A binder that settles onto β-strands and their adjoining loops must displace water from oily side chains and polar groups alike, and compensate for the hydrogen bonds that the water had supplied. This was the problem posed by a site on sporulation protein SsgA from Actinomycetes, against which a series of nanobody variants was ranked. Structures and outcomes were all computed, with each effect judged from a prediction model's assessment of the interface and nothing measured in a laboratory.

Target sequence: MESIRTAERELPVRLVLSFAASVSVPMRLHYAAHDPYAVRATFSPLGRQGTVEWVFSREVLAEGMTAHAGHGDIRVWPGVGAARDVLYIALSSPAGSALIEASLQDVRLFLDESQSVVPLGGESRQFDLDTEVAHLLAGG

Starting nanobody: QLQLVESGGGLVQAGGSLRLSCTASGSSTSMGWFRQGPGKEREFVANLATLLGSTLYADSVKGRFTISRDNAKNTLYLQMNSLKSEDTAVYYCAAQENFLDLSTVWGKGTRVTVSS

Backbone model:
Amino acid sequence: MESIRTAERELPVRLVLSFAASVSVPMRLHYAAHDPYAVRATFSPLGRQGTVEWVFSREVLAEGMTAHAGHGDIRVWPGVGAARDVLYIALSSPAGSALIEASLQDVRLFLDESQSVVPLGGESRQFDLDTEVAHLLAGG
Amino acid sequence: QLQLVESGGGLVQAGGSLRLSCTASGSSTSMGWFRQGPGKEREFVANLATLLGSTLYADSVKGRFTISRDNAKNTLYLQMNSLKSEDTAVYYCAAQENFLDLSTVWGKGTRVTVSS
């Protein structure tokens, strides 16, 4: 059965602007079985037309729930103490950088939903299944 | 060290418009404007996230002020319309250099005087 092979969740995140200021930005997380290693995050700033998309390794996002993960363009780590309910996501590009605060629970719910689509650690088996379906469709 | 240079301040009649500029010497996570009126504490006016482009405005300026950035010139702008006497202040450009150190870098300020 091939009906639902995606997971999506939209959540507000806090984009840190300065020590005393942040803004709420909608972030939509999307996962699909046909691209089982990746999570797509789409940001829609309030009062703007258009969106900004970033592609995360799902494994880096999952590892970042419990420890500091990633390097370079994307880093993810959990908060501690008073911030223990926060997941930090740091993004970098030549144009600039950003620090994002997301609900750790909301991201965990998304990751759990994504695992119902393809389990973590089972991504290579997803390609094996796709190959098997292609053989059947080719008459084989 | 990141340096910020403001310009564009001056004397303007109430109901008029003025555009402030702030040129940055390097990259940042955010840039924005604060102001300090006579006998008042420095207060937030507007901010812009450099990577995602998100903006934030103080309630007192929403609908009248617009923050924007020219990436090629690394210059932040504040378009101030429908100016009121309450907008009289020294306006400071502010930036955060990186997300690991959220300390604020300040410009020297540019004076805006709104006359009745």

Each variant was built on and compared with the parent, the best design up to that point. Numbering runs sequentially along each chain and follows no antibody scheme.

S30F replaced a serine whose contacts were unknown, since the starting nanobody could not be placed reliably on the target. For this variant, the predicted interface was worse. The position of Phe30 was also uncertain, leaving no structural explanation, and the substitution was dropped.

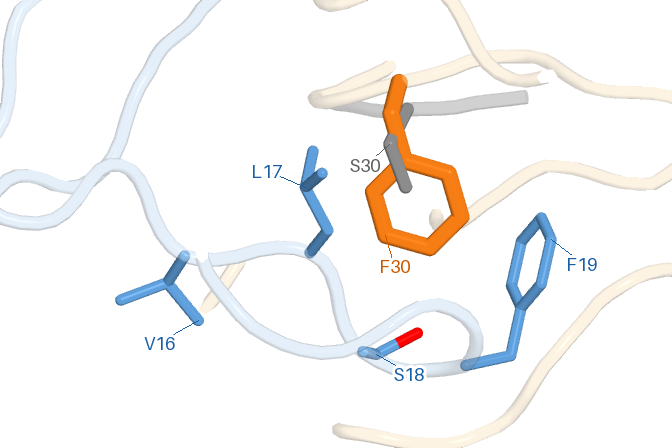
S30F near target Val16, Leu17, Ser18 and Phe19, with the old side chain gray, the new one orange and target residues blue. Throughout, dashed lines are the polar contacts of just the one model drawn; the discussion ignores those that don't recur across predictions.

L56Y exchanged a leucine with no established partners for a larger aromatic residue bearing a hydroxyl. With it installed, the nanobody was predicted to be an inferior binder. No dependable binding geometry emerged, and the parent stayed.

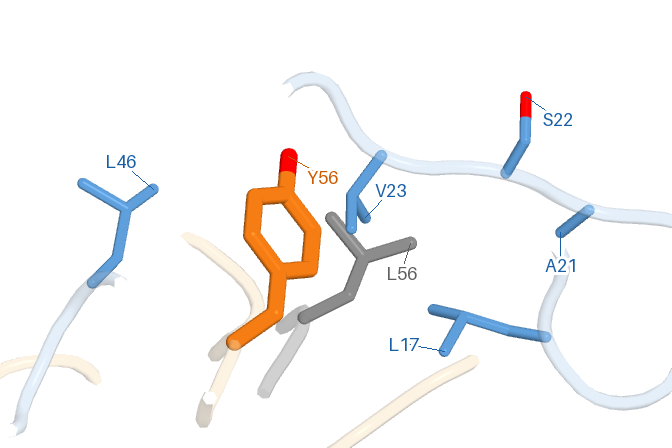
L56Y beside target Leu17, Ala21, Val23 and Leu46.

L51E/T55F introduced a charge and an aromatic ring at two positions whose contacts were likewise undefined. On evaluation, this variant was predicted to bind more weakly than the parent. Its placement was too uncertain to explain the loss, and both substitutions were discarded.

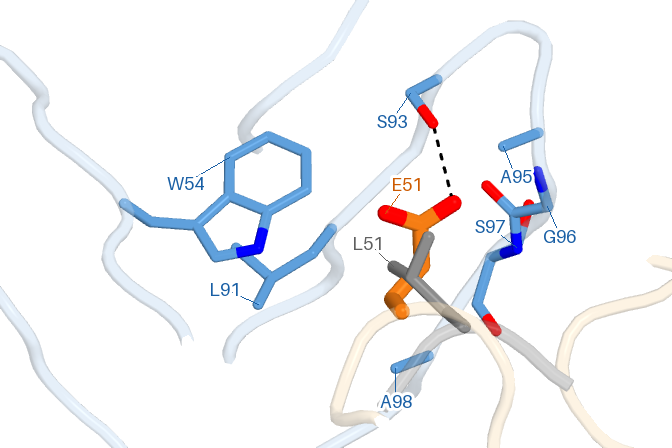
L51E with target Trp54, Leu91, Ala95 and Ala98.

T29N/L56I swapped one polar residue for another and a leucine for its isomer, again without known contacts. Given these substitutions, the model expected essentially unaltered binding. The complex remained poorly defined, so this said little about what either position tolerated. Neither was kept.

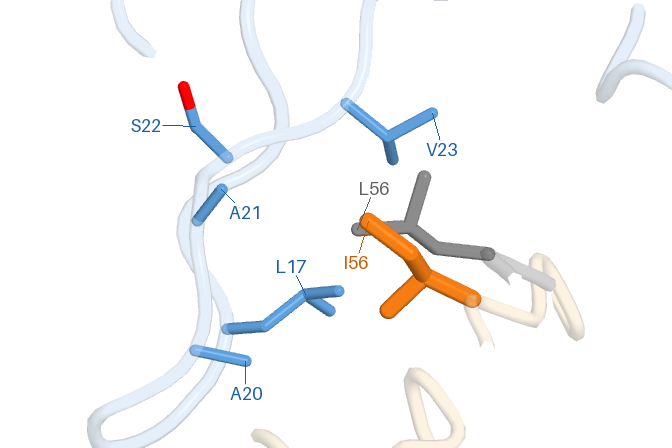
L56I near target Leu17, Ala21, Ser22 and Val23.

N47D/L102I turned an amide into a carboxylate and moved a branch point, in residues with no assignable partners. The modelled interface of this variant was worse. There was no trustworthy structure from which to infer a cause, and the starting design remained the parent.

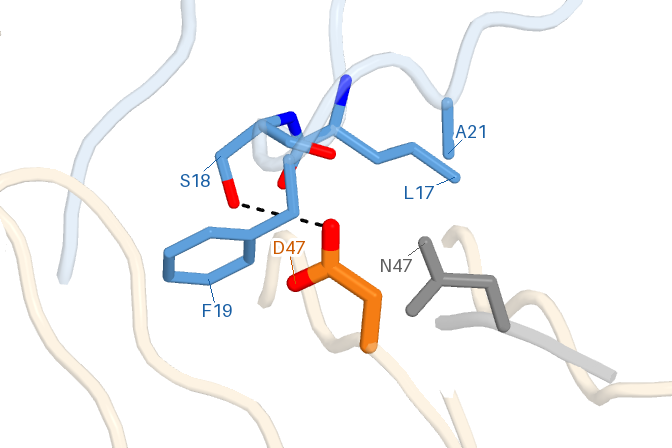
N47D beside target Leu17, Ser18, Phe19 and Ala21.

L51I/L56Y combined the earlier tyrosine with a conservative substitution, replacing two leucines of unknown role. With both installed, the binder was predicted to be inferior and was set aside. Both Tyr56 variants had thus ranked lower, though neither docked clearly enough to suggest why.

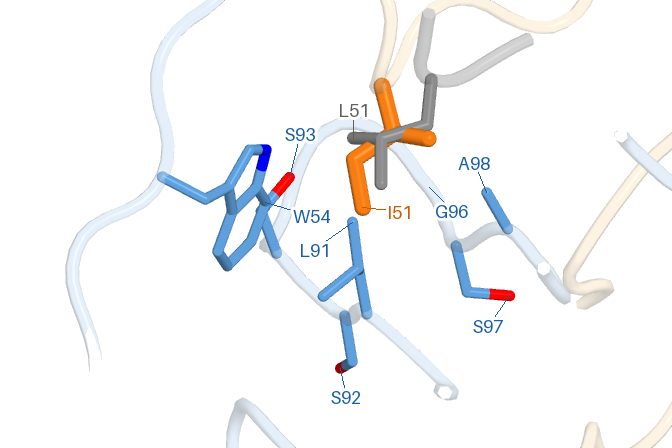
L51I among target Trp54, Leu91, Gly96 and Ala98.

L52F/Q96Y put aromatic rings in place of a leucine and a glutamine, neither with defined contacts. This variant was computed to bind more strongly and became the parent. It also adopted a credible position on the target. The binder's Phe52 nestled among target Leu15, Phe43, Pro45, Val52 and Ile100, while its Tyr96 rested against target Ser18. A broad ring plausibly filled that hydrophobic cluster better than leucine could, but the contributions of the two substitutions were not separated.

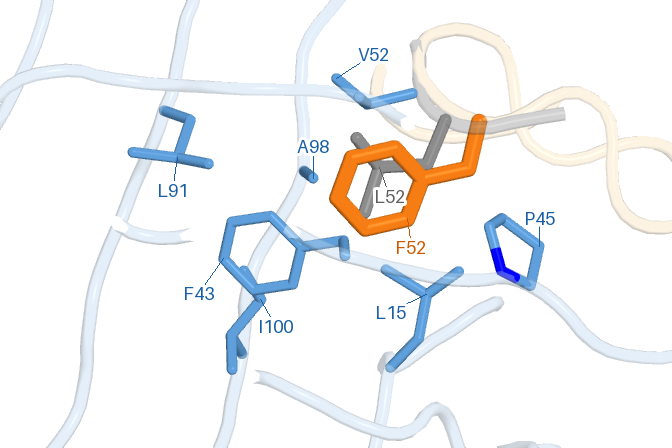
L52F among target Leu15, Phe43, Pro45, Val52 and Ile100.

S28H/F99N altered Ser28, whose backbone hydrogen-bonded to target Ser97, and Phe99, which lay against target Arg75, Ala90 and Ser97. Given this pair, the model expected diminished binding, and the parent was retained. His28 preserved the backbone bonds, whereas Asn99 found no lasting partner, and several contacts shifted elsewhere. Losing nonpolar coverage at binder position 99 was a likely cost, although the histidine may have contributed.

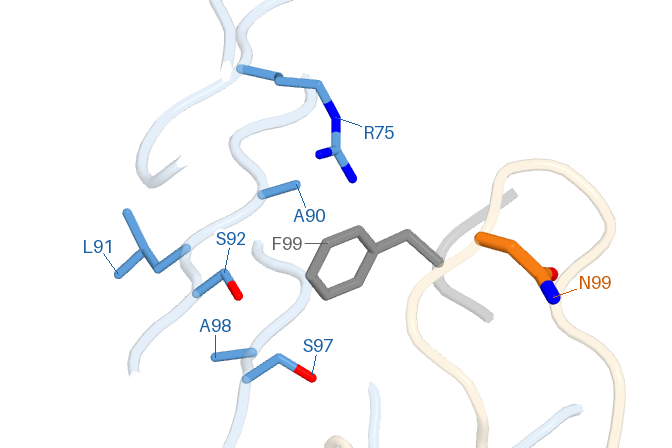
F99N near target Arg75, Ala90 and Ser97.

S30M/L100V replaced Ser30, which touched target Leu17 and hydrogen-bonded to its backbone, and Leu100, which leaned on target Trp77. For this variant, the predicted interface was far worse, and it was rejected. The nanobody no longer had a reliable placement. Methionine lacks serine's hydroxyl and valine has less reach than leucine, so either could have removed an anchor.

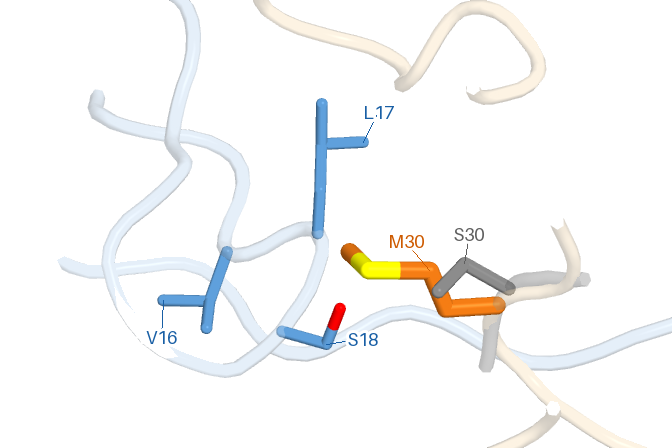
S30M overlaid on the parent's pose, with target Val16, Leu17 and Ser18.

F99I removed the ring that met target Arg75, Ala90 and Ser97. With isoleucine installed, the binder was predicted to be roughly equivalent, and Phe99 stayed. Ile99 contacted target Ala90 and Leu99, suggesting that an aliphatic side chain could serve this strand surface about as well as an aromatic one.

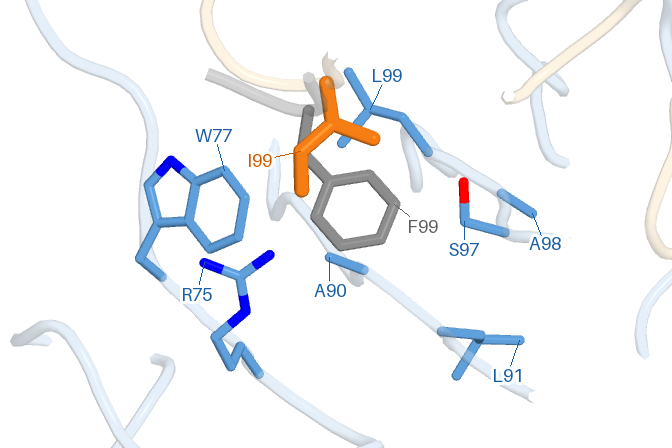
F99I beside target Arg75, Trp77, Ala90 and Leu99.

S28T added a methyl group to the serine whose backbone bonded to target Ser97. On evaluation, it was predicted to bind more strongly than the parent and was carried forward. Thr28 kept the bond between the two backbones. The binder's Thr29 gained a hydrogen bond to target Ser97 and its Leu51 reached target Ala95, while its Thr50 and Arg69 lost bonds to the target backbone. Since the methyl acquired no partner, it may have acted by adjusting the loop's shape.

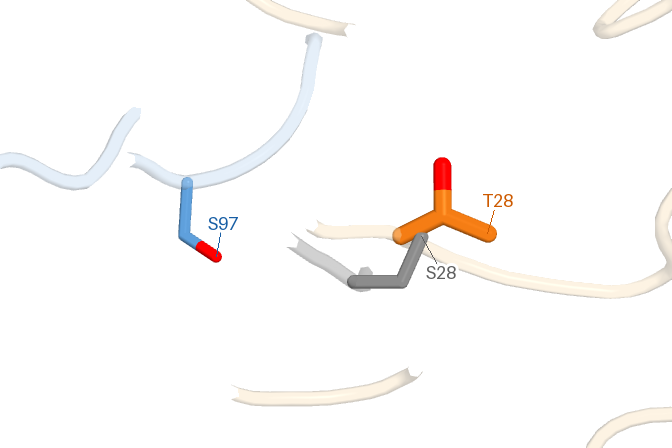
S28T next to target Ser97.

T29M/S54V replaced Thr29, hydrogen-bonded to target Ser97, and Ser54, which only grazed target Leu15, Val23, Val25, Pro45 and Leu46. Given these substitutions, the model expected improved binding, and both entered the parent. Met29 stretched across target Val16, Ser97 and Ala98, and Val54 settled against target Leu15, Val23 and Pro45. The added nonpolar burial probably outweighed the lost hydrogen bond, though neither substitution was tested alone.

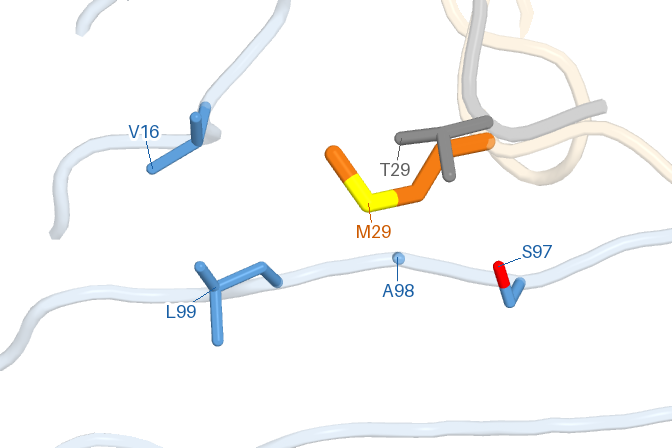
T29M with target Val16, Ser97, Ala98 and Leu99.

F99P substituted proline for a phenylalanine that by then contacted target Trp77, Ala90 and Leu99. For this variant, the computed interface was better, and it became the parent. Pro99 sat against target Ala90, Ser97 and Leu99. The binder's neighboring Leu100 picked up target Arg75 and Trp77, while its Leu51 lost target Leu91. Because isoleucine had made little difference in an earlier parent, the benefit may have come from proline's compact shape or its restraint of the backbone.

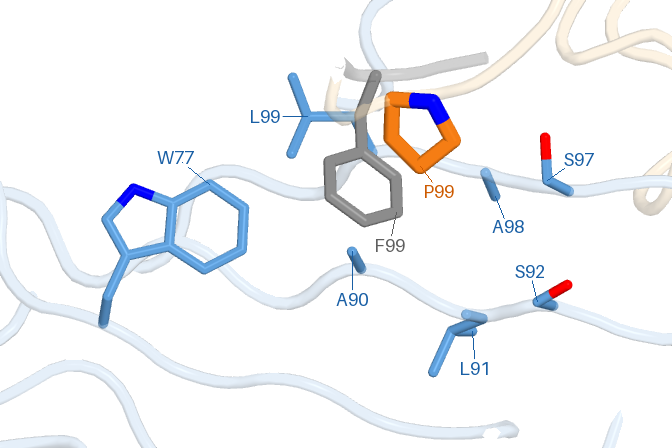
F99P near target Trp77, Ala90, Ser97 and Leu99.

T28I/S30N changed Thr28, paired with the backbone of target Ser97, and Ser30, bonded to the backbone of target Leu17. With both installed, the binder was predicted to be greatly inferior, and neither was kept. Ile28 made no persistent contact, and Asn30 bonded to the backbone of target Ser97 instead of Leu17. The binder's Met29 lost target Val16 and Ala98, and its Phe52 traded target Ile100 for Ala98. The loop appeared to have slipped out of register, which either substitution could have caused.

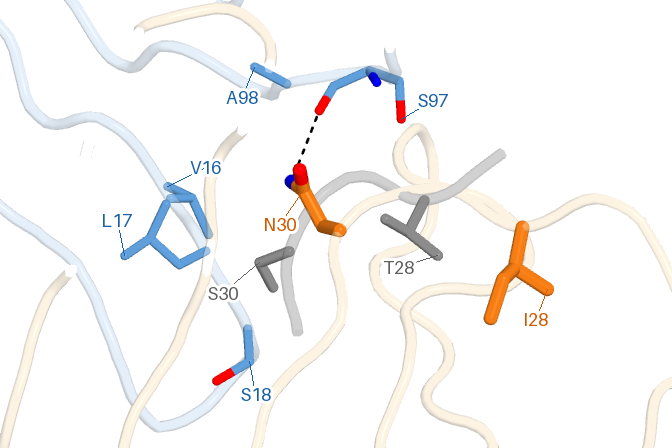
T28I/S30N with target Val16, Leu17, Ser97 and Ala98.

N47H replaced an asparagine that touched target Leu17 and hydrogen-bonded to its backbone. This variant was predicted to bind about as strongly as the parent and was not adopted. His47 kept the contact without the bond, and binder Leu51 regained target Leu91. Either the bond was worth little or the new packing offset its loss.

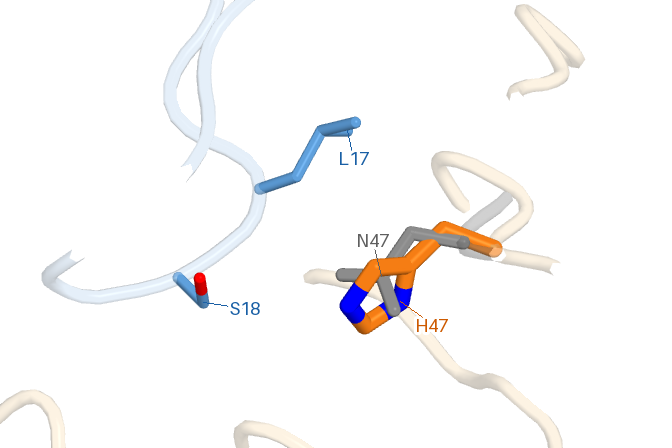
N47H beside target Leu17 and Ser18.

V54S/E97F restored serine where Val54 had met target Leu15, Val23 and Pro45, and replaced a glutamate that only brushed target Ser97. Given this pair, the model expected improved binding, and both were retained. Ser54 returned to glancing contacts, and Phe97 scarcely reached target Ser97, so direct contacts did not explain the gain. Elsewhere, binder Ser27 gained a hydrogen bond to the backbone of target Gly96, and binder Phe52 regained target Pro45, hinting at an indirect effect on fit.

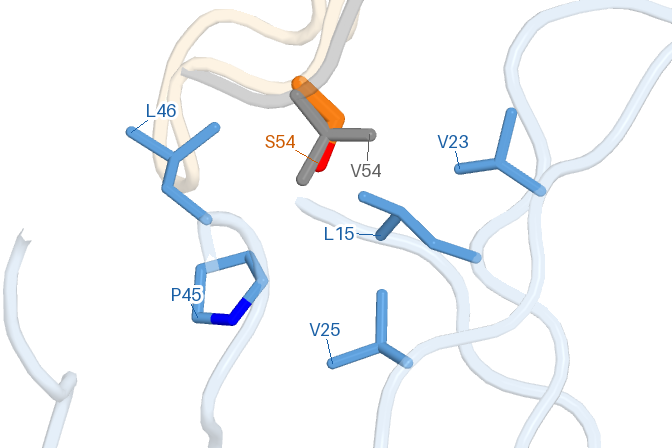
V54S among target Leu15, Val23, Val25, Pro45 and Leu46.

This variant, S28T/T29M/L52F/Q96Y/E97F/F99P relative to the start, ranked highest overall. Its interface was modelled with confidence, and its predicted binding was far better than that of the starting nanobody.

Final sequence: QLQLVESGGGLVQAGGSLRLSCTASGSTMSMGWFRQGPGKEREFVANLATLFGSTLYADSVKGRFTISRDNAKNTLYLQMNSLKSEDTAVYYCAAYFNPLDLSTVWGKGTRVTVSS

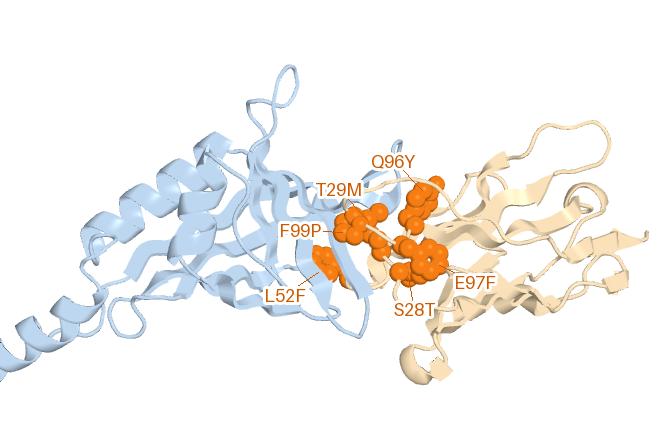
The final complex, with the target pale blue, the binder pale orange and side chains that differ from the start as orange spheres.

For this target, the predictions favored nonpolar packing held in register by hydrogen bonds to the target backbone. The packing centered on an aromatic residue at binder position 52, enclosed by target Leu15, Phe43, Pro45, Val52, Leu91 and Ile100. A flexible methionine at binder position 29 bridged target Val16 and Leu17 to Ser97 and Ala98. At binder position 99, proline was preferred against target Ala90, Ser97 and Leu99. The binder's Ala49, Leu51, Leu56, Leu100 and Leu102 added aliphatic contacts, and its Tyr96 covered target Ser18.

The hydrogen bonds came from the binder's small polar Ser27, Thr28 and Ser30, which engaged the backbone of target Gly96, Ser97 and Leu17, respectively. The predictions argued against enlarging binder Ser30, since every variant that did so ranked lower. They also cautioned against Ile28, His28, Asn99 and Val100 in the binder, although each was seen only alongside another substitution. Extra hydrophobic contact was not needed everywhere, as the highest-ranked design carried serine at position 54.